Substitutions in a nanobody against an archaeal Roadblock/LC7 protein

An exposed β-sheet can ask two things of a binder at once: to cover its nonpolar side chains and to accommodate the charged ones between them. The site on this target, an archaeal Roadblock/LC7 domain-containing protein, posed that problem, with methionines and aromatic rings lying beside acids and a lysine. All structures and outcomes here were computed rather than measured, and real binding may differ.

Target sequence: MKFTTARLCGGKALMAISSDELSIDTEAAARYMESQGCAVTQADDMMAVFQWNGMEVTLYRQGKVMFFPLEDKALCIRYATEMLESLEHALP

Starting nanobody (VHH): EVQLVESGGGLVQPGRSLTLSCAASGFTISDALMGWYRQAPGKQRELVAAIVDGITIYADSVKGRFTISRDNAKNSIYLQMNSLRPEDTALYYCAALIFGESRFYWGQGTQVTVSS

In silico complex, binder last:
């Protein structure tokens, strides 16, 4: 899975944008993250917001993942890959 | 104090257009994910469109018809709604996720009714 990155919020946030056209079940992802001990702020059919690895994460159905605070692009790609692979394995 | 004030709702005929506005105060919209949600009677509230910096996200049901935009100088976001359909009838809410606060802020909502 390949990503491009975008810097947001004056450089304090990073978004990983999947090159693949994805359709993530964001409500199921939120339930899974909650089951793993992550605090969930919001979930709907287009996005989920939760705490993960010390960051505020916004996961979009189309395969964009935003991390705050995060400024390291290599970490952004690594975290997005790790998260989406976990979800692919854990969700139907 | 964070406030979100929506305006521009109303009754329109199918196929017509409407522009919603949301004026934000108590924070700078460039520090937040801003969005429009809607809730029709008997349905769950759903995201319609969101914007963070230059990145926009749309629900499939509105893609190509609705456009979210922002004006940082006015600290406001807008939703241009074209080719309106009866199923777009809902209470439309402005929402904000201010980065680092781990909570959503909501406006009071503005009603959009699409009916012959």
């Amino acid at each position: 899975m390949k990503f491009t990155t975008a810097r947001l919020c004056g450089g304090k946030a990073l978004m990983a944008i999947s090159s693949d056209e994805l359709s993530i079940d964001t409500e199921a992802a939120a339930r899974y993250m909650e089951s793993q001990g992550c605090a969930v702020t919001q979930a709907d059919d287009m996005m989920a917001v939760f705490q993960w690895n010390g960051m505020e994460v916004t996961l979009y159905r189309q395969g964009k993942v935003m991390f705050f605070p995060l400024e390291d692009k290599a970490l952004c790609i690594r975290y997005a890959t790790e998260m989406l692979e976990s979800l692919e394995h854990a969700l139907p | 104090e964070v406030q979100l004030v929506e305006s521009g709702g109303g009754l329109v005929q199918p196929g017509r257009s409407l522009t919603l506005s949301c004026a934000a105060s108590g924070f700078t919209i460039s520090d937040a994910l801003m969005g429009w949600y809607r809730q029709a009677p008997g349905k769950q509230r759903e995201l319609v469109a969101a914007i963070v910096d230059g990145i926009t996200i749309y629900a499939d049901s509105v893609k190509g018809r609705f456009t979210i935009s922002r004006d940082n100088a006015k600290n406001s976001i807008y939703l241009q709604m074209n080719s309106l359909r009866p199923e777009d009838t809902a209470l439309y809410y402005c929402a904000a996720l201010i980065f680092g606060e781990s909570r959503f802020y909501w406006g009071q909502g503005t009603q959009v009714t699409v009916s012959s």

Numbering is sequential along each chain and follows no antibody scheme. In the starting model, the binder's CDR2 lay against target L8, C9, M15, Y60 and K64, while CDR3 reached a patch including V49, E56, M66 and F68. CDR1 and the framework also made contact. Each trial was made from and compared with the best design so far, called the parent sequence.

In trial 1, F99H left the binder's predicted affinity about unchanged. Like phenylalanine, histidine at this CDR3 position rested against target C9, M66 and F68. It added a hydrogen bond to target E56, but binder S102 lost its own bonds to that acid, so the two effects may have cancelled. The substitution was not kept.

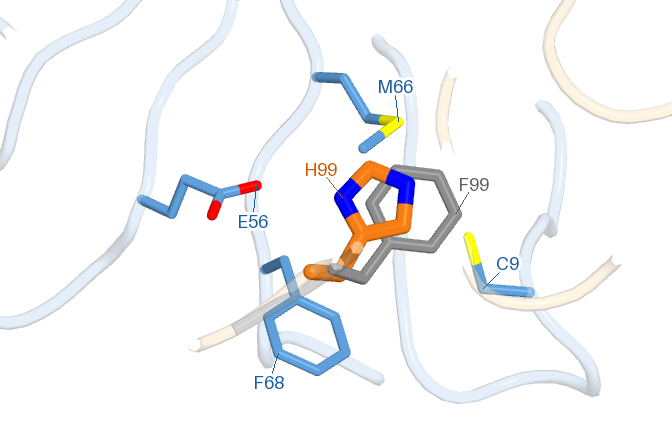
F99H, with the old side chain in gray, the new one in orange and target C9, E56, M66 and F68 in blue. These views use one predicted model apiece and draw its polar contacts as dashes; the text counts only contacts that most of the models share.

Following S30Y, L33T, I98L and G100F in trial 2, the binder was expected to bind about as strongly as before. Positions 30 and 98 stayed peripheral. In CDR1, T33 lost the leucine's packing against target M47 and Y60, while in CDR3, F100 exchanged a backbone hydrogen bond to target E56 for contact with F68. Gains may have balanced losses, and the parent sequence stood.

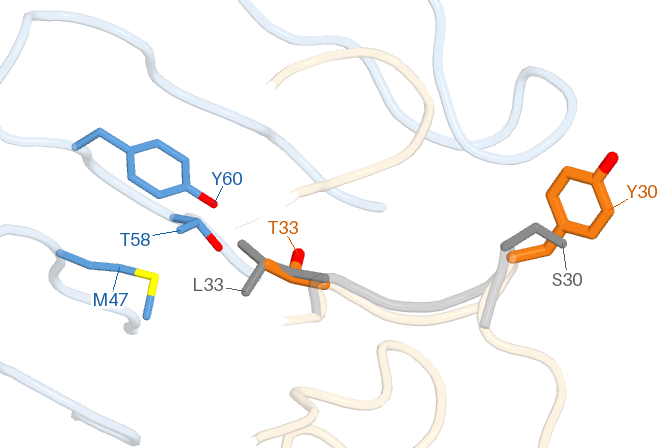
L33T and S30Y, with target M47, T58 and Y60.

Predicted binding by the L97R variant, trial 3, fell far behind that of the parent sequence. L97 in CDR3 had sat against target V49. The variant could not be placed reliably on the target, so its contacts were unknown, but a long, charged side chain plausibly fitted poorly at this nonpolar spot.

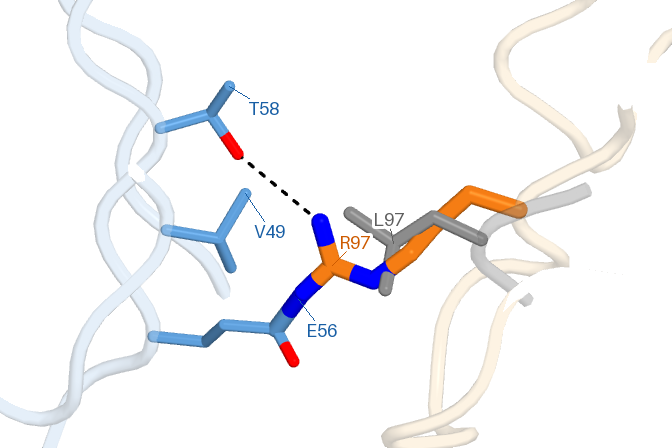
L97R, with target V49, E56 and T58.

Trial 4 tested L97V, and the computed verdict was a loss. Valine no longer reached target V49 and only grazed E56, and binder F104 also lost contact with V49. Nonpolar character alone seemed insufficient here, with the extra length of leucine probably needed to close the gap.

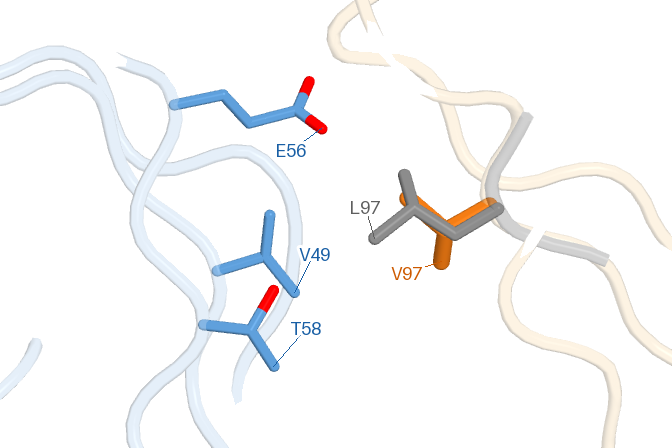
L97V, with target V49, E56 and T58.

In trial 5, modelling placed R103Q level with the parent sequence. Both side chains at this CDR3 position only brushed target T41, suggesting that the positive charge contributed little. Arginine was retained.

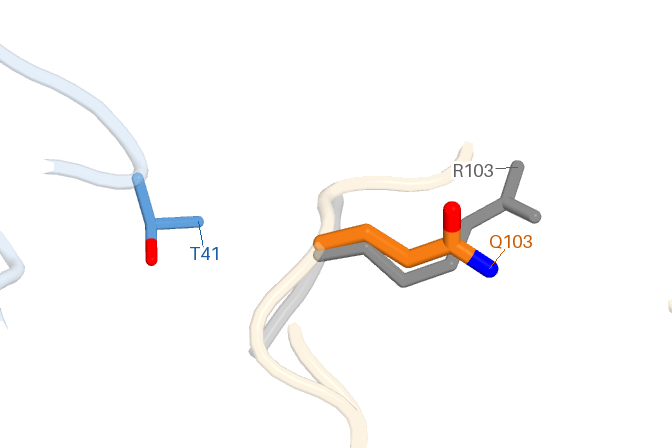
R103Q, with target T41.

In trial 6, F99S decreased the binder's predicted affinity. Serine kept contact with target F68 but lost C9 and M66, and a new contact between binder I55 and target L8 did not make up the difference. Since the polar histidine had been tolerated, lost bulk was a likelier cause than polarity.

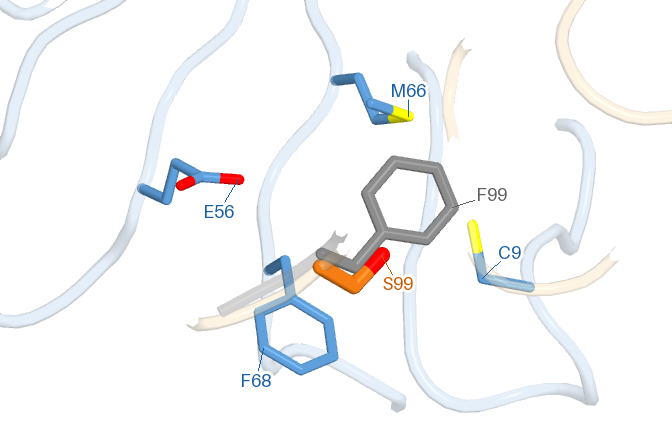
F99S, with target C9, E56, M66 and F68.

Following D53W, I57V, G100R and R103S in trial 7, the binder was predicted to bind far more weakly. In the parent sequence, D53 had hydrogen-bonded to the backbone of target C9, I57 had lain against target Y60 and K64, and the G100 backbone had bonded to target E56. No dependable arrangement emerged for the variant, and the loss could not be assigned to one substitution.

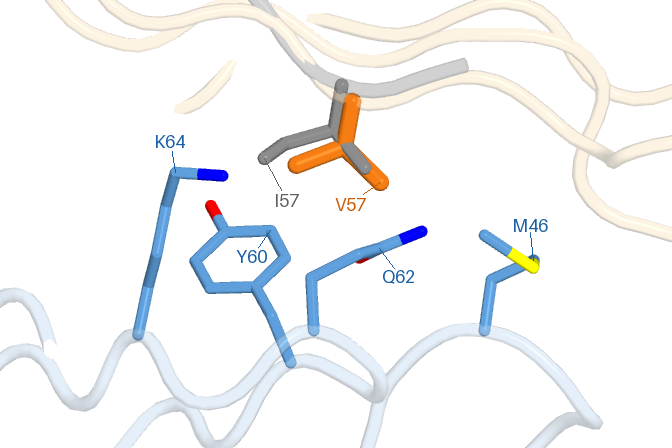
I57V, with target M46, Y60, Q62 and K64.

Modelled binding by the I55L variant, trial 8, resembled that of the parent sequence. The two isomers made the same contacts from CDR2 to target M15 and K64, so the placement of the branch appeared unimportant. Isoleucine stayed.

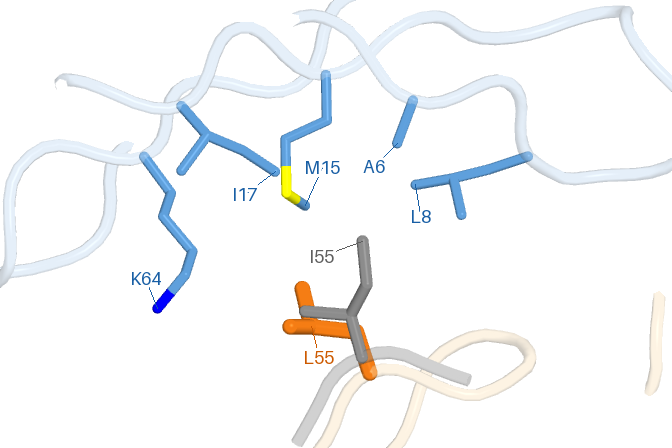
I55L, with target A6, L8, M15, I17 and K64.

Trial 9 combined V52P, F99V, G100N and R103T, and the prediction was a loss. Binder position 52 shifted from target L8 to M15 and Y60. V99 kept the phenylalanine's partners, N100 met target F68 but lacked the backbone bond to E56, and T103 made no lasting contact. Binder L33 and L47 also lost their packing against target M47. This wider rearrangement may have been costly, though no single cause was isolated.

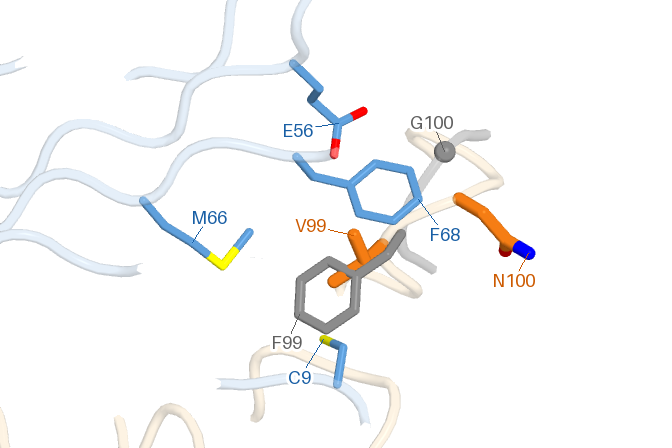
F99V and G100N, with target C9, E56, M66 and F68.

In trial 10, modelling placed I55F above the parent sequence. Where isoleucine had touched target M15 and K64, the ring spread across A6, L8, M15 and I17. Broader coverage of this nonpolar patch probably outweighed the contacts lost between binder V52 and target L8 and between binder I57 and target K64. The variant became the parent sequence.

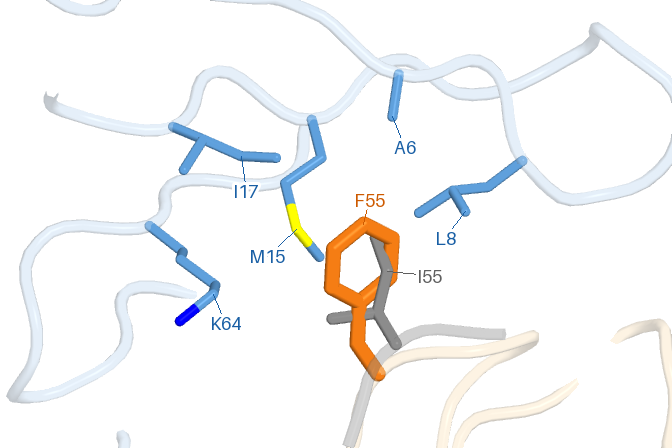
I55F, with target A6, L8, M15, I17 and K64.

In trial 11, F99H, now alongside F55, did not appreciably alter predicted affinity. Histidine again preserved the packing against target C9, M66 and F68 and bonded to E56, while binder S102 again lost its bonds to that acid. The two binder residues seemed to compete for one partner. The substitution was not carried forward.

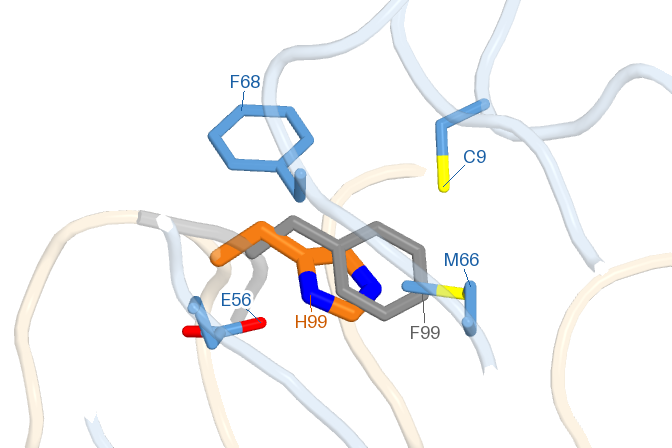
F99H, with target C9, E56, M66 and F68.

Following F55I, I57D, F99H and S102G in trial 12, the binder was expected to bind more strongly, and all four entered the parent sequence. The restored I55 covered only target L8 and M15. D57 stayed against target Y60 and added a salt bridge to K64 and a hydrogen bond to Q62. H99 bonded to target E56, while G102 gave up the serine's bonds to target Q51 and E56. Pairing an acid with the lysine was a plausible source of the gain, but this trial could not apportion credit.

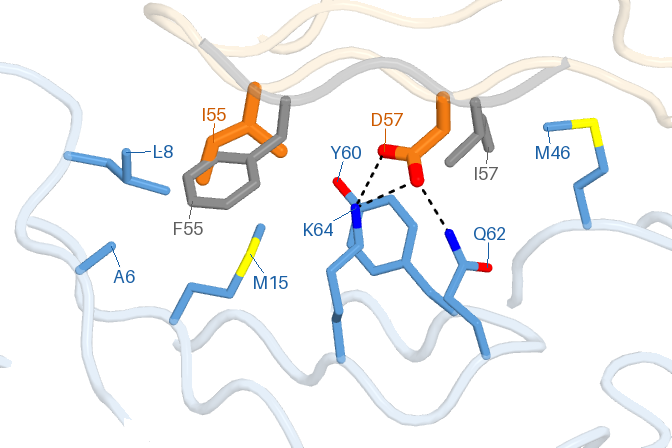
F55I and I57D, with target A6, L8, M15, M46, Y60, Q62 and K64.

Predicted binding by the G54E variant, trial 13, surpassed that of the parent sequence, and the substitution was kept. Neither residue at this CDR2 position held a stable contact with the target, and binder D57 lost its hydrogen bond to target Q62. The contacts did not explain the improvement.

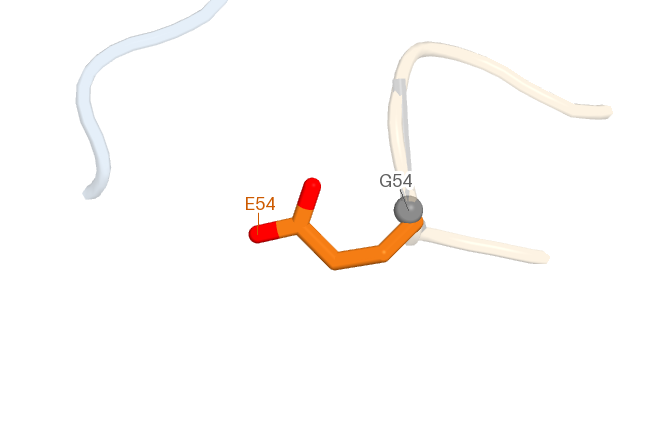
G54E, with no target residue near enough to be drawn.

Trial 14 tested A59Y, and the computed verdict was neutral. At the end of CDR2, tyrosine settled against target M46, which alanine had scarcely reached. The added contact brought no evident benefit, and alanine was retained.

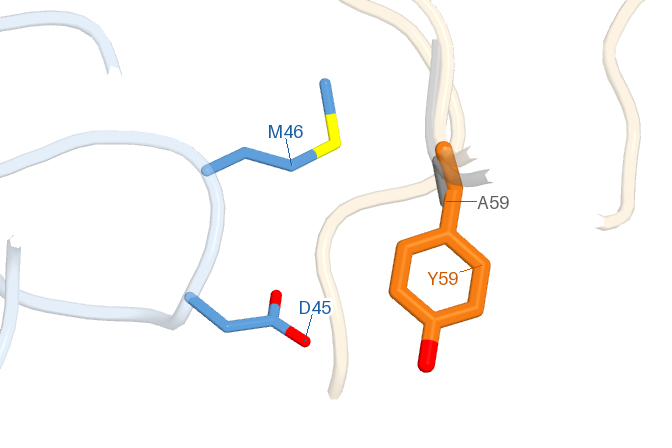
A59Y, with target D45 and M46.

In trial 15, modelling placed the combination of S30P, L33P, A59I and R103K far below the parent sequence. Of the original residues, only L33 had made substantial contact, against target M47. The model gave no trustworthy placement for the variant. Proline restricts the backbone and removes an amide hydrogen, so two in CDR1 may have distorted the loop, although neither was tested alone.

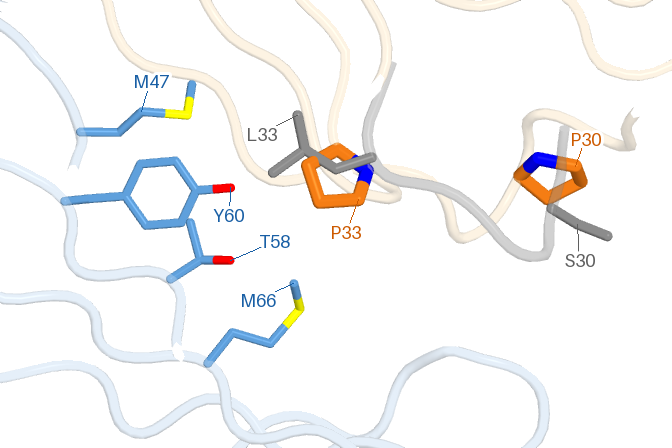
L33P and S30P, with target M47, T58, Y60 and M66.

In trial 16, D57A sharply decreased the binder's predicted affinity. Alanine still touched target Y60, but the salt bridge to K64 was gone, with no contact changes elsewhere. This single substitution was the clearest evidence that the charge pair mattered.

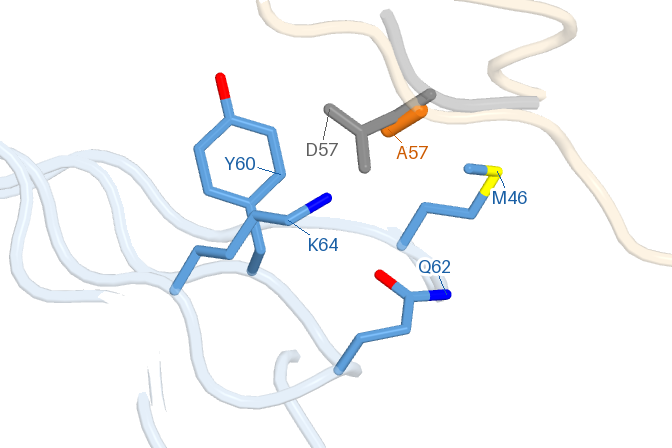
D57A, with target M46, Y60, Q62 and K64.

Following V52I, D57P, A59E and G100E in trial 17, the binder was expected to bind much more weakly. P57 could not pair with target K64, and E100 lost the backbone bond to target E56. I52 touched target C9 in place of L8, binder H99 came away from target C9 and M66, and E59 stayed marginal. The result fitted the importance of the salt bridge, though the other losses could have contributed.

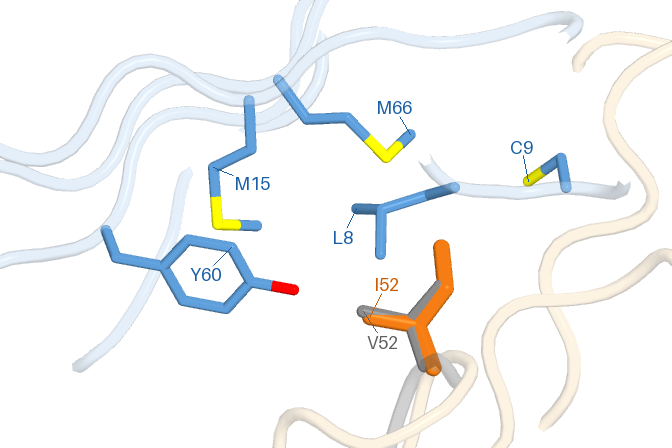
V52I, with target L8, C9, M15, Y60 and M66.

Computed binding by the D53T variant, trial 18, trailed that of the parent sequence by a wide margin. Threonine remained against target L8 but lost the hydrogen bond to the C9 backbone, and binder I55 also slipped off target L8. The aspartate probably helped hold CDR2 in place, with a reach and geometry that threonine's hydroxyl did not reproduce.

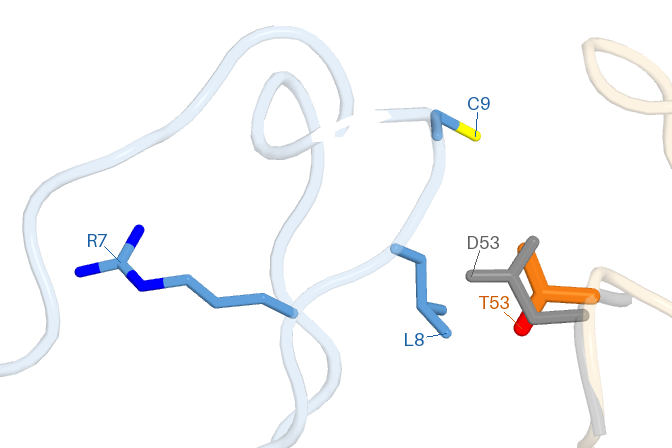
D53T, with target R7, L8 and C9.

The best design overall came from trial 13 and differed from the start by G54E, I57D, F99H and S102G. It was predicted to bind far better than the starting nanobody, and its interface was modelled with confidence.

Final sequence: EVQLVESGGGLVQPGRSLTLSCAASGFTISDALMGWYRQAPGKQRELVAAIVDEITDYADSVKGRFTISRDNAKNSIYLQMNSLRPEDTALYYCAALIHGEGRFYWGQGTQVTVSS

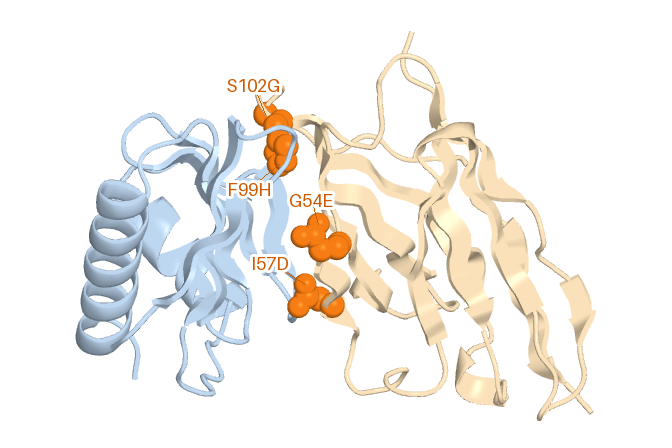
The final complex, with the target in pale blue, the binder in pale orange and the side chains that differ from the start as orange spheres.

Taken together, the predictions favored a binder with two aspartates in CDR2: D53 bonded to the backbone of target C9, and D57 paired with target K64. In CDR3 they favored leucine at 97 against target V49, and enough bulk at 99 to span target C9, M66 and F68, with phenylalanine and histidine about equal. Binder position 55 suited a nonpolar side chain near target L8 and M15. Phenylalanine beat isoleucine there in a direct comparison, although the best design carried isoleucine. Glutamate was preferred to glycine at 54 for reasons that remained unclear.

The best design also met target E56 with hydrogen bonds from H99 and the G100 backbone, and kept supporting contacts from binder L33, Y37, L47, V52 and F104. The predictions argued against replacing either aspartate with a small neutral residue, shortening L97 or making it arginine, and shrinking position 99 to serine. Every combination that put proline in CDR1 or CDR2 also fared worse, though proline's own share was never isolated.